The starting design is an antibody Fv, a paired heavy and light variable domain, and it has no well-defined position on its target, a winged helix-turn-helix domain-containing protein from Bacteroidota. All structures and binding outcomes here are computed, not measured.

Target: MLKEKAGVIAGNIWNALNETEGMTAKQLKKATKLVDKDLFLGLGWLLREDKVSAEEVEGELFIKLI

Starting design: VH: QVQLVQSGAEVKKPGSSVKVSCKASGGIFLVYTISWVRQAPGQGLEWMGWINPIEDTANYAQKFQGRVIITADESSNTAYMELNSLKSEDTAVYYCAKEKRRYKIGSRRSSIRPLAIWGQGTMVTVSS VL: DIVLTQTPLSLPVSLGDQASISCRSSQSLVDSNGNTYLHWYLQKPGQSPKLLIYKVSNRASGVPDRFSGSGSGTDFTLKISRVEAEDLGVYFCSQTIDPPPYTFGAGTKLELK

Structure prediction before any mutation:
Amino acid sequence: MLKEKAGVIAGNIWNALNETEGMTAKQLKKATKLVDKDLFLGLGWLLREDKVSAEEVEGELFIKLI
Amino acid sequence: QVQLVQSGAEVKKPGSSVKVSCKASGGIFLVYTISWVRQAPGQGLEWMGWINPIEDTANYAQKFQGRVIITADESSNTAYMELNSLKSEDTAVYYCAKEKRRYKIGSRRSSIRPLAIWGQGTMVTVSS
Amino acid sequence: DIVLTQTPLSLPVSLGDQASISCRSSQSLVDSNGNTYLHWYLQKPGQSPKLLIYKVSNRASGVPDRFSGSGSGTDFTLKISRVEAEDLGVYFCSQTIDPPPYTFGAGTKLELK
Repeated sequence: MLKEKAGVIAGNIWNALNETEGMTAKQLKKATKLVDKDLFLGLGWLLREDKVSAEEVEGELFIKLI
Repeated sequence: QVQLVQSGAEVKKPGSSVKVSCKASGGIFLVYTISWVRQAPGQGLEWMGWINPIEDTANYAQKFQGRVIITADESSNTAYMELNSLKSEDTAVYYCAKEKRRYKIGSRRSSIRPLAIWGQGTMVTVSS
Repeated sequence: DIVLTQTPLSLPVSLGDQASISCRSSQSLVDSNGNTYLHWYLQKPGQSPKLLIYKVSNRASGVPDRFSGSGSGTDFTLKISRVEAEDLGVYFCSQTIDPPPYTFGAGTKLELK
């Protein structure tokens, strides 16, 4: 159940990023309408699977598809 | 798959205005940056401006500044281009197109990517 | 505004020929990060433009490998190794370097002899 939820959230995040060449975690949250815990649950999934890169710039996260 | 469907052809008199719609389906509308490009008969392509809904910003080519208004409505997944004070020289096919944008973070500038997905075009004819 | 000059404006070919189209920019299209914002589109009669090549040499999804792009700075080339009937139409180069406006070349019509 949590694993299945995490997979669905990861898919939603991937779809949003696929329309861009990268965006901040704040912008991604706005685009996906996720709460923080779910956003980072899905980001953790995508990071583990090597589907995204994350870079910290001036205290903010920048996320893009690999 | 993302698709852009535009409103139908229009015939207008000089001095009037036209508002062309561009409805997006598939994908997530908030992350779309929508550009408007026109093409006069037998001529090349001319970029008019873009709108970025997630950053709530629009930008216009200087040639059209003051005559063009580009807007977006998230509830209908639709972008609009309104061109005022029409002249015969505005007779053209008007396209909307989606681009992939690298968004700004900190002091890093955003960047524009190519127009990968285009609407079917809307013919606007301005004649007296 | 950045002017893109395409040559030739008309390119008559036979099917199977190699075709080469040039695009010259009035200013460098390289940004401070080293990216070059020159793209190529094909527009067939009665259709919207279709992206072929982005950032000089990257083929868009579904574009055959007979299309290739090259160039640097201000001088760019699109090549078609073996022209097929589906390749006929008008080719545009385009630039999207900041600051706007973004501009297009006048087009090159690829047509049968």

Numbering runs sequentially along each chain. Antibody residues are marked heavy or light; unmarked residues are the target's.

## Variant 1

Heavy N52K changes a CDR-H2 asparagine whose contacts are unknown. What does it do to the strength of the complex?

Prediction: It strengthens it, and the variant becomes the current lead. The antibody now has a defined pose, but heavy Lys52 makes no consistent target contact, so contacts do not explain the gain.

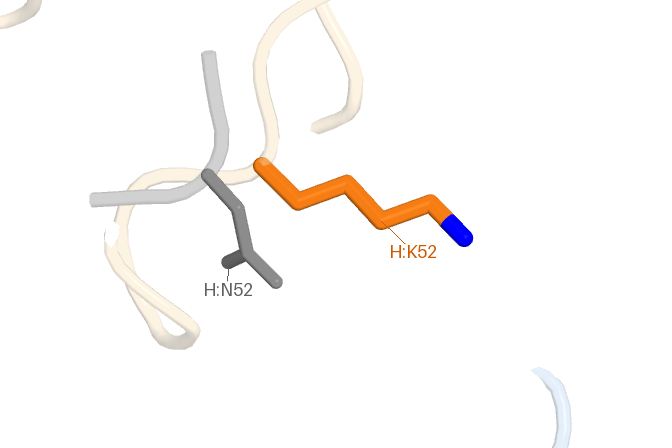
Heavy N52K has no target residue near enough to draw; close-ups show old side chains gray, new ones orange and target residues blue. Each close-up shows one of several predicted models, with close polar atoms joined by dashes; the text follows the consensus of the predictions, so the two can differ.

## Variant 2

In CDR-H1, heavy Leu30 rests against Lys30 and Ala31, and heavy Tyr32 against Glu19. In CDR-H3, heavy Arg101 touches Thr20 and salt-bridges Glu21. What is the consequence of heavy L30D/Y32K/R101H for target engagement?

Prediction: Probably much weaker engagement. No reliable pose remains. Losing nonpolar packing and a charge pair could both contribute.

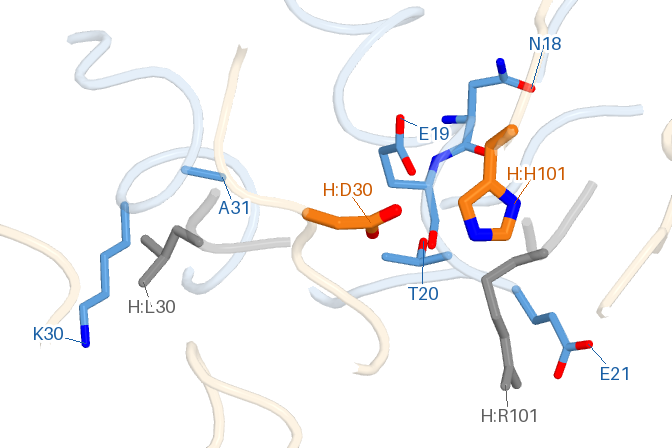
Heavy R101H/L30D, overlaid on the lead's pose, near Glu21, Lys30 and Ala31.

## Variant 3

Besides heavy Leu30 on Lys30 and Ala31, heavy Val31 meets Ala16, Glu19 and Met23, while heavy Ile54 in CDR-H2 meets Gln27 and Lys30. If the current lead acquires heavy L30M/V31P/I54W, which way does binding move?

Prediction: Sharply downward, most likely. The pose becomes uncertain. Proline may distort CDR-H1, or tryptophan may crowd the target's helix.

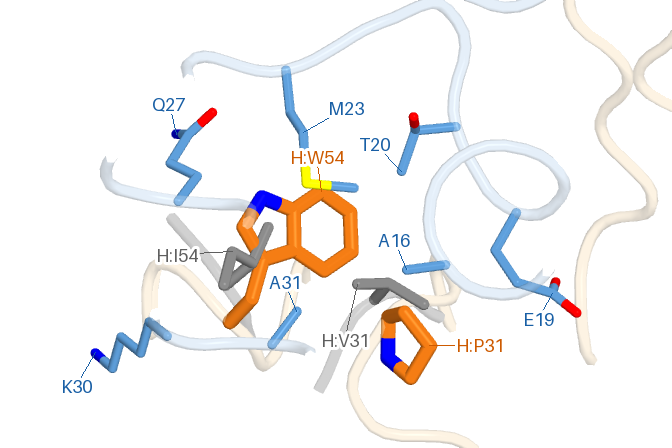
Heavy V31P/I54W, overlaid on the lead's pose, near Ala16, Met23 and Gln27.

## Variant 4

In CDR-H3, heavy Arg102 contacts Thr20 and Glu21 and hydrogen-bonds to the Leu65 backbone. Heavy Arg109 lies against Trp14, Leu65 and Ile66, and heavy Arg113 grazes Glu21. Does heavy R102E/R109S/R113E improve on the current lead's binding?

Prediction: No, binding declines steeply. The antibody has no clear placement, plausibly because acids replace positive charges near Glu21.

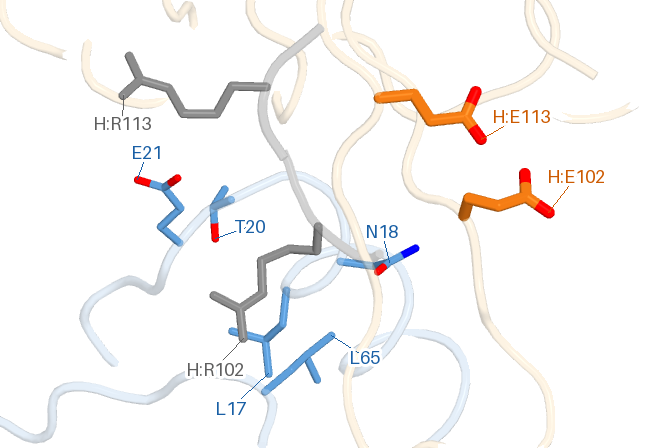
Heavy R102E/R113E, overlaid on the lead's pose, near Thr20, Glu21 and Leu65.

## Variant 5

Heavy Glu55 in CDR-H2 brushes Gln27. In CDR-H3, heavy Glu99 brushes Glu19, and heavy Tyr103 has no lasting contact. Any binding penalty from heavy E55Y/E99I/Y103K?

Prediction: None; it is a large bonus, and this becomes the current lead. Heavy Tyr55 packs against Gln27 and hydrogen-bonds to the Gly22 backbone, while heavy Ile99 and Lys103 make no stable contact. Heavy Glu74, in the framework, gains a salt bridge to Lys30. The new ring may help, as may removing acids near an acidic surface; the edits cannot be credited separately.

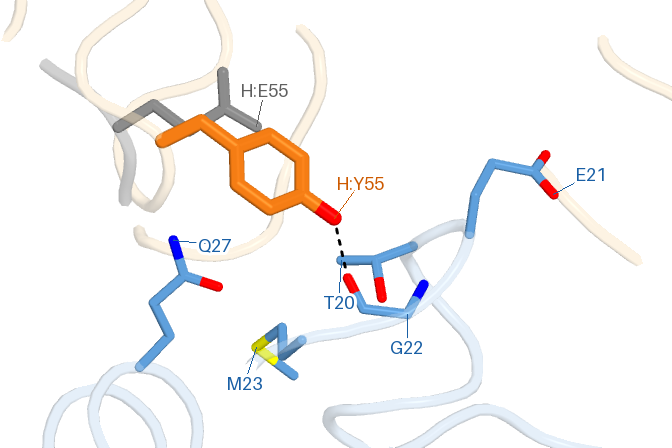
Heavy E55Y beside Gly22, Met23 and Gln27.

## Variant 6

Heavy Ile28 in CDR-H1 sits against Ala16, heavy Leu30 against Lys30, and heavy Arg113 skims Glu21. What does heavy I28R/L30N/R113P do to the strength of the complex?

Prediction: It weakens it greatly. No dependable pose emerges. Polar replacements may spoil CDR-H1 packing, and proline may bend CDR-H3.

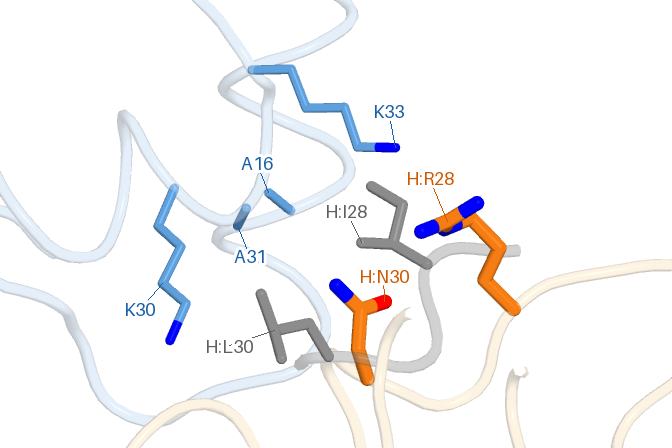
Heavy I28R/L30N, overlaid on the lead's pose, near Ala16, Lys30 and Lys33.

## Variant 7

Heavy Leu30 contacts Lys30, and heavy Tyr55 holds Gly22 and Gln27. Heavy Arg102 now touches Leu65 and hydrogen-bonds to the backbone of Leu17, Asn18 and Thr20. How does heavy L30F/Y55Q/R102H affect engagement?

Prediction: Probably much weaker engagement. Heavy Phe30 spreads across Gln27, Lys30 and Ala31, but heavy Gln55 disengages and heavy His102 keeps only the Asn18 bond. Heavy Val31 loses Ala16 and Met23, suggesting that the larger ring may displace its neighbor.

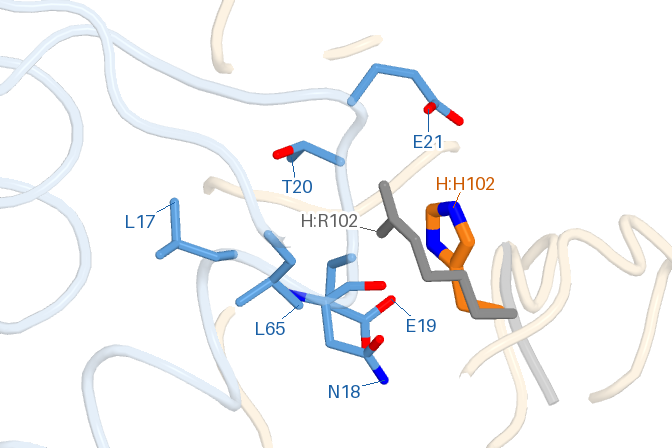
Heavy R102H beside Leu17, Asn18, Thr20 and Leu65.

## Variant 8

Heavy Val31 nestles among Ala16, Glu19, Thr20 and Met23, heavy Tyr55 engages Gly22 and Gln27, and heavy Arg113 grazes Glu21. With heavy V31P/Y55W/R113E, which way would binding move?

Prediction: Far downward, most likely. The pose is unresolved. Heavy V31P and R113E each appear in earlier setbacks, but neither is tested alone.

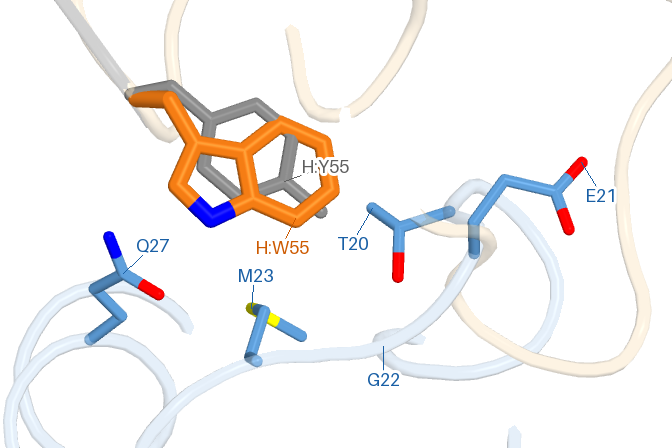
Heavy Y55W, overlaid on the lead's pose, near Gly22 and Gln27.

## Variant 9

Heavy Y55G removes the side chain that bonds to Gly22 and leans on Gln27. Is binding improved over the current lead?

Prediction: No, it declines sharply. Heavy Gly55 scarcely reaches Gln27, and heavy Val31 loses Met23. Tyrosine's contacts seem valuable in this setting, though glycine may also loosen the loop.

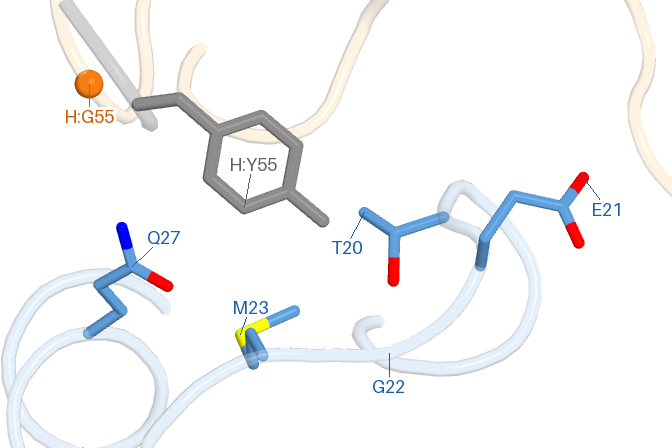
Heavy Y55G beside Gly22, Met23 and Gln27.

## Variant 10

Heavy Lys98, at the base of CDR-H3, forms a salt bridge with Glu19. Any binding penalty from heavy K98Q?

Prediction: Yes, a large penalty. Heavy Gln98 only brushes Glu19, and heavy Tyr32 loses its contact there too. A new salt bridge from heavy Lys52 to Glu21 does not compensate, so positive charge at heavy position 98 appears important.

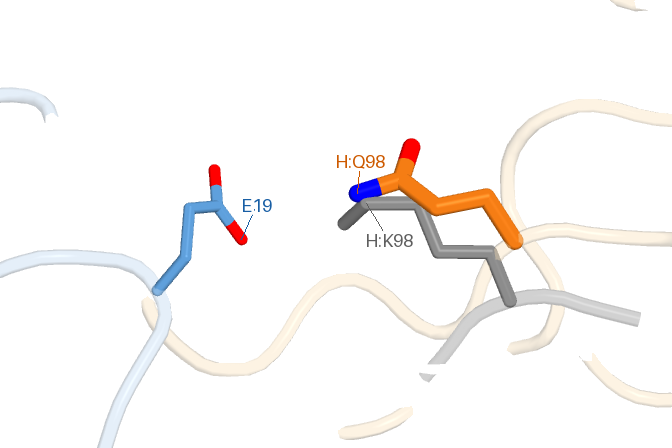
Heavy K98Q beside Glu19.

## Variant 11

Heavy Tyr55 contacts Gly22 and Gln27, and heavy Arg102 engages Leu17, Asn18, Thr20 and Leu65. Light Leu29 in CDR-L1 has no regular contact. What does heavy Y55D/R102S with light L29V do to the strength of the complex?

Prediction: It strengthens it, making this the current lead. Heavy Asp55 just reaches Gln27, heavy Ser102 bonds to the Thr20 backbone, and light Val29 stays uninvolved. Heavy Ile28 gains Asn15, while heavy Ile54 gains Met23 and a hydrogen bond from its backbone to Lys30. Heavy Glu74 loses Lys30. A small repositioning may explain the gain, and tyrosine is evidently dispensable in this combination.

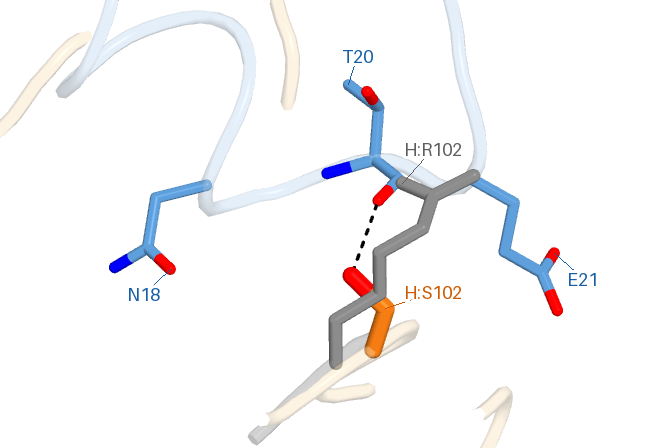
Heavy R102S near Asn18, Thr20 and Glu21, with the earlier binder overlaid on the variant's pose.

## Variant 12

In CDR-H3, heavy Lys100 bonds to the Asn18 backbone, heavy Ser102 to the Thr20 backbone, and heavy Ser111 to Glu21. What follows for engagement from heavy K100R/S102K/S111G?

Prediction: Probably much weaker engagement. Heavy Lys102 salt-bridges Glu21 and pairs backbones with Asn18, but heavy Arg100 and Gly111 lose hold. The recent gains at heavy Ile28 and Ile54 disappear. Well-placed hydrogen bonds may matter more here than added charge.

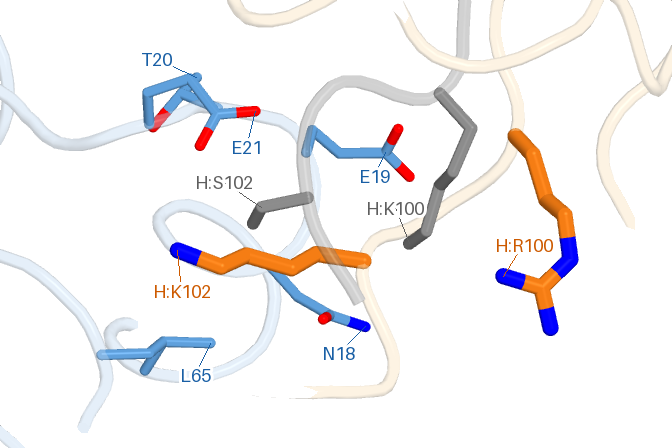
Heavy S102K/K100R beside Asn18, Thr20 and Glu21.

## Variant 13

Heavy Ile28 rests on Asn15 and Ala16. If the current lead acquires heavy I28L, where does binding go?

Prediction: Probably nowhere; it stays about flat, and the edit is not kept. Heavy Leu28 touches the same residues, suggesting that either branching pattern fits.

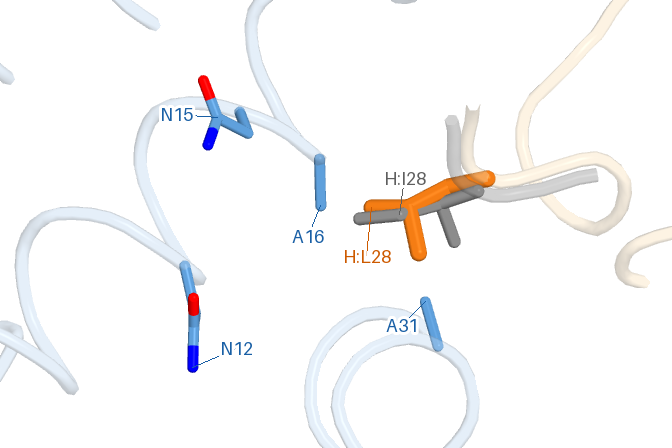
Heavy I28L beside Asn15 and Ala16.

## Variant 14

Heavy Ser102 hydrogen-bonds to the Thr20 backbone. Does heavy S102Q bind better than the current lead?

Prediction: No, binding is on a par, and serine stays. Heavy Gln102 keeps that bond, adds bonds to Asn18 and touches Glu21. Heavy Lys100 and Arg109 lose their Asn18 bonds, so the changes may cancel.

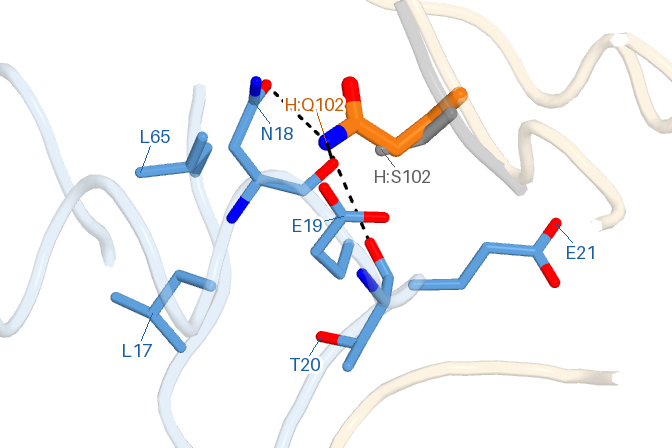
Heavy S102Q beside Asn18, Thr20 and Glu21.

## Variant 15

Heavy Val31 meets Ala16, Glu19 and Met23, heavy Ile54 meets Met23, Gln27 and Lys30, and heavy Lys100 bonds to the Asn18 backbone. Any binding penalty from heavy V31L/I54Y/K100R?

Prediction: Yes, a severe one. No trustworthy pose remains. Each replacement is larger, so crowding is plausible.

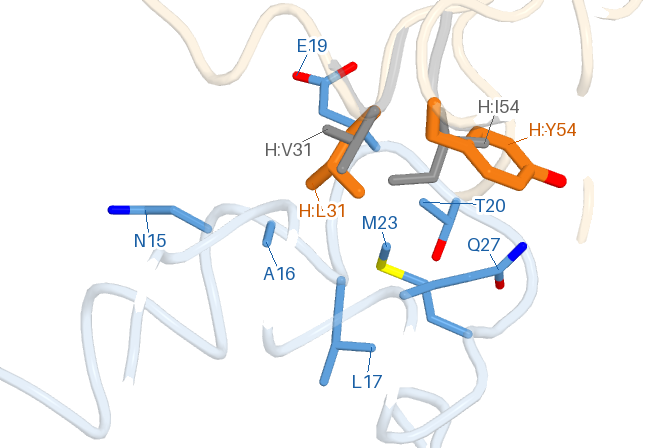
Heavy V31L/I54Y, overlaid on the lead's pose, near Ala16, Met23 and Gln27.

## What the predictions favor

Variant 11 is the best design, carrying heavy N52K/E55D/E99I/R102S/Y103K and light L29V. It has a confidently modeled interface and is predicted to bind far better than the start.

Final design: VH: QVQLVQSGAEVKKPGSSVKVSCKASGGIFLVYTISWVRQAPGQGLEWMGWIKPIDDTANYAQKFQGRVIITADESSNTAYMELNSLKSEDTAVYYCAKIKRSKKIGSRRSSIRPLAIWGQGTMVTVSS VL: DIVLTQTPLSLPVSLGDQASISCRSSQSVVDSNGNTYLHWYLQKPGQSPKLLIYKVSNRASGVPDRFSGSGSGTDFTLKISRVEAEDLGVYFCSQTIDPPPYTFGAGTKLELK

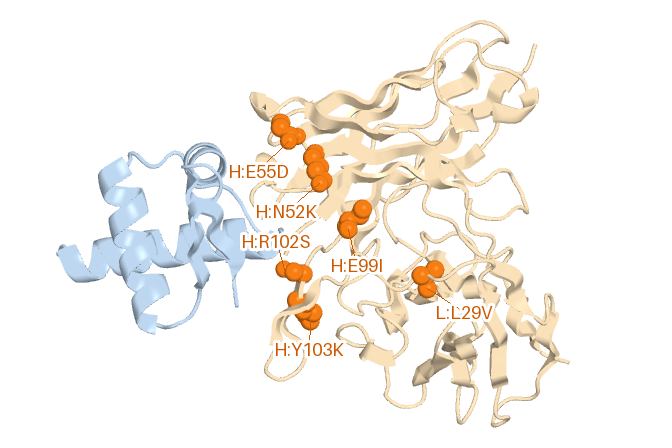
The whole final complex, with the target pale blue, the binder pale orange and side chains that differ from the start as orange spheres.

The heavy chain carries the modeled interface. Against the target's helices and Met23, the predictions favor aliphatic side chains: isoleucine or leucine at heavy 28, and heavy Leu30, Val31 and Ile54. Heavy Tyr32 packs against Glu19, and heavy Glu74 pairs with Lys33.

The acidic patch favors positive partners: heavy Lys98 for Glu19, supported by a single edit, and heavy Arg101 and Arg113 for Glu21. Hydrogen-bond donors complete the site, with heavy Lys100 and Arg109 at Asn18, heavy Ser111 at Glu21, and serine or glutamine at heavy 102 for the Thr20 backbone. Heavy Arg109 also rests on Leu65 and Ile66. Heavy 55 depends on context, with tyrosine and aspartate each appearing in an improved combination.

The predictions disfavor neutralizing heavy Lys98 or replacing heavy Tyr55 with glycine. More tentatively, since these edits come in groups, they disfavor acids near Glu21, proline at heavy 31 or 113, and bulkier side chains at heavy 30, 31, 54 or 100.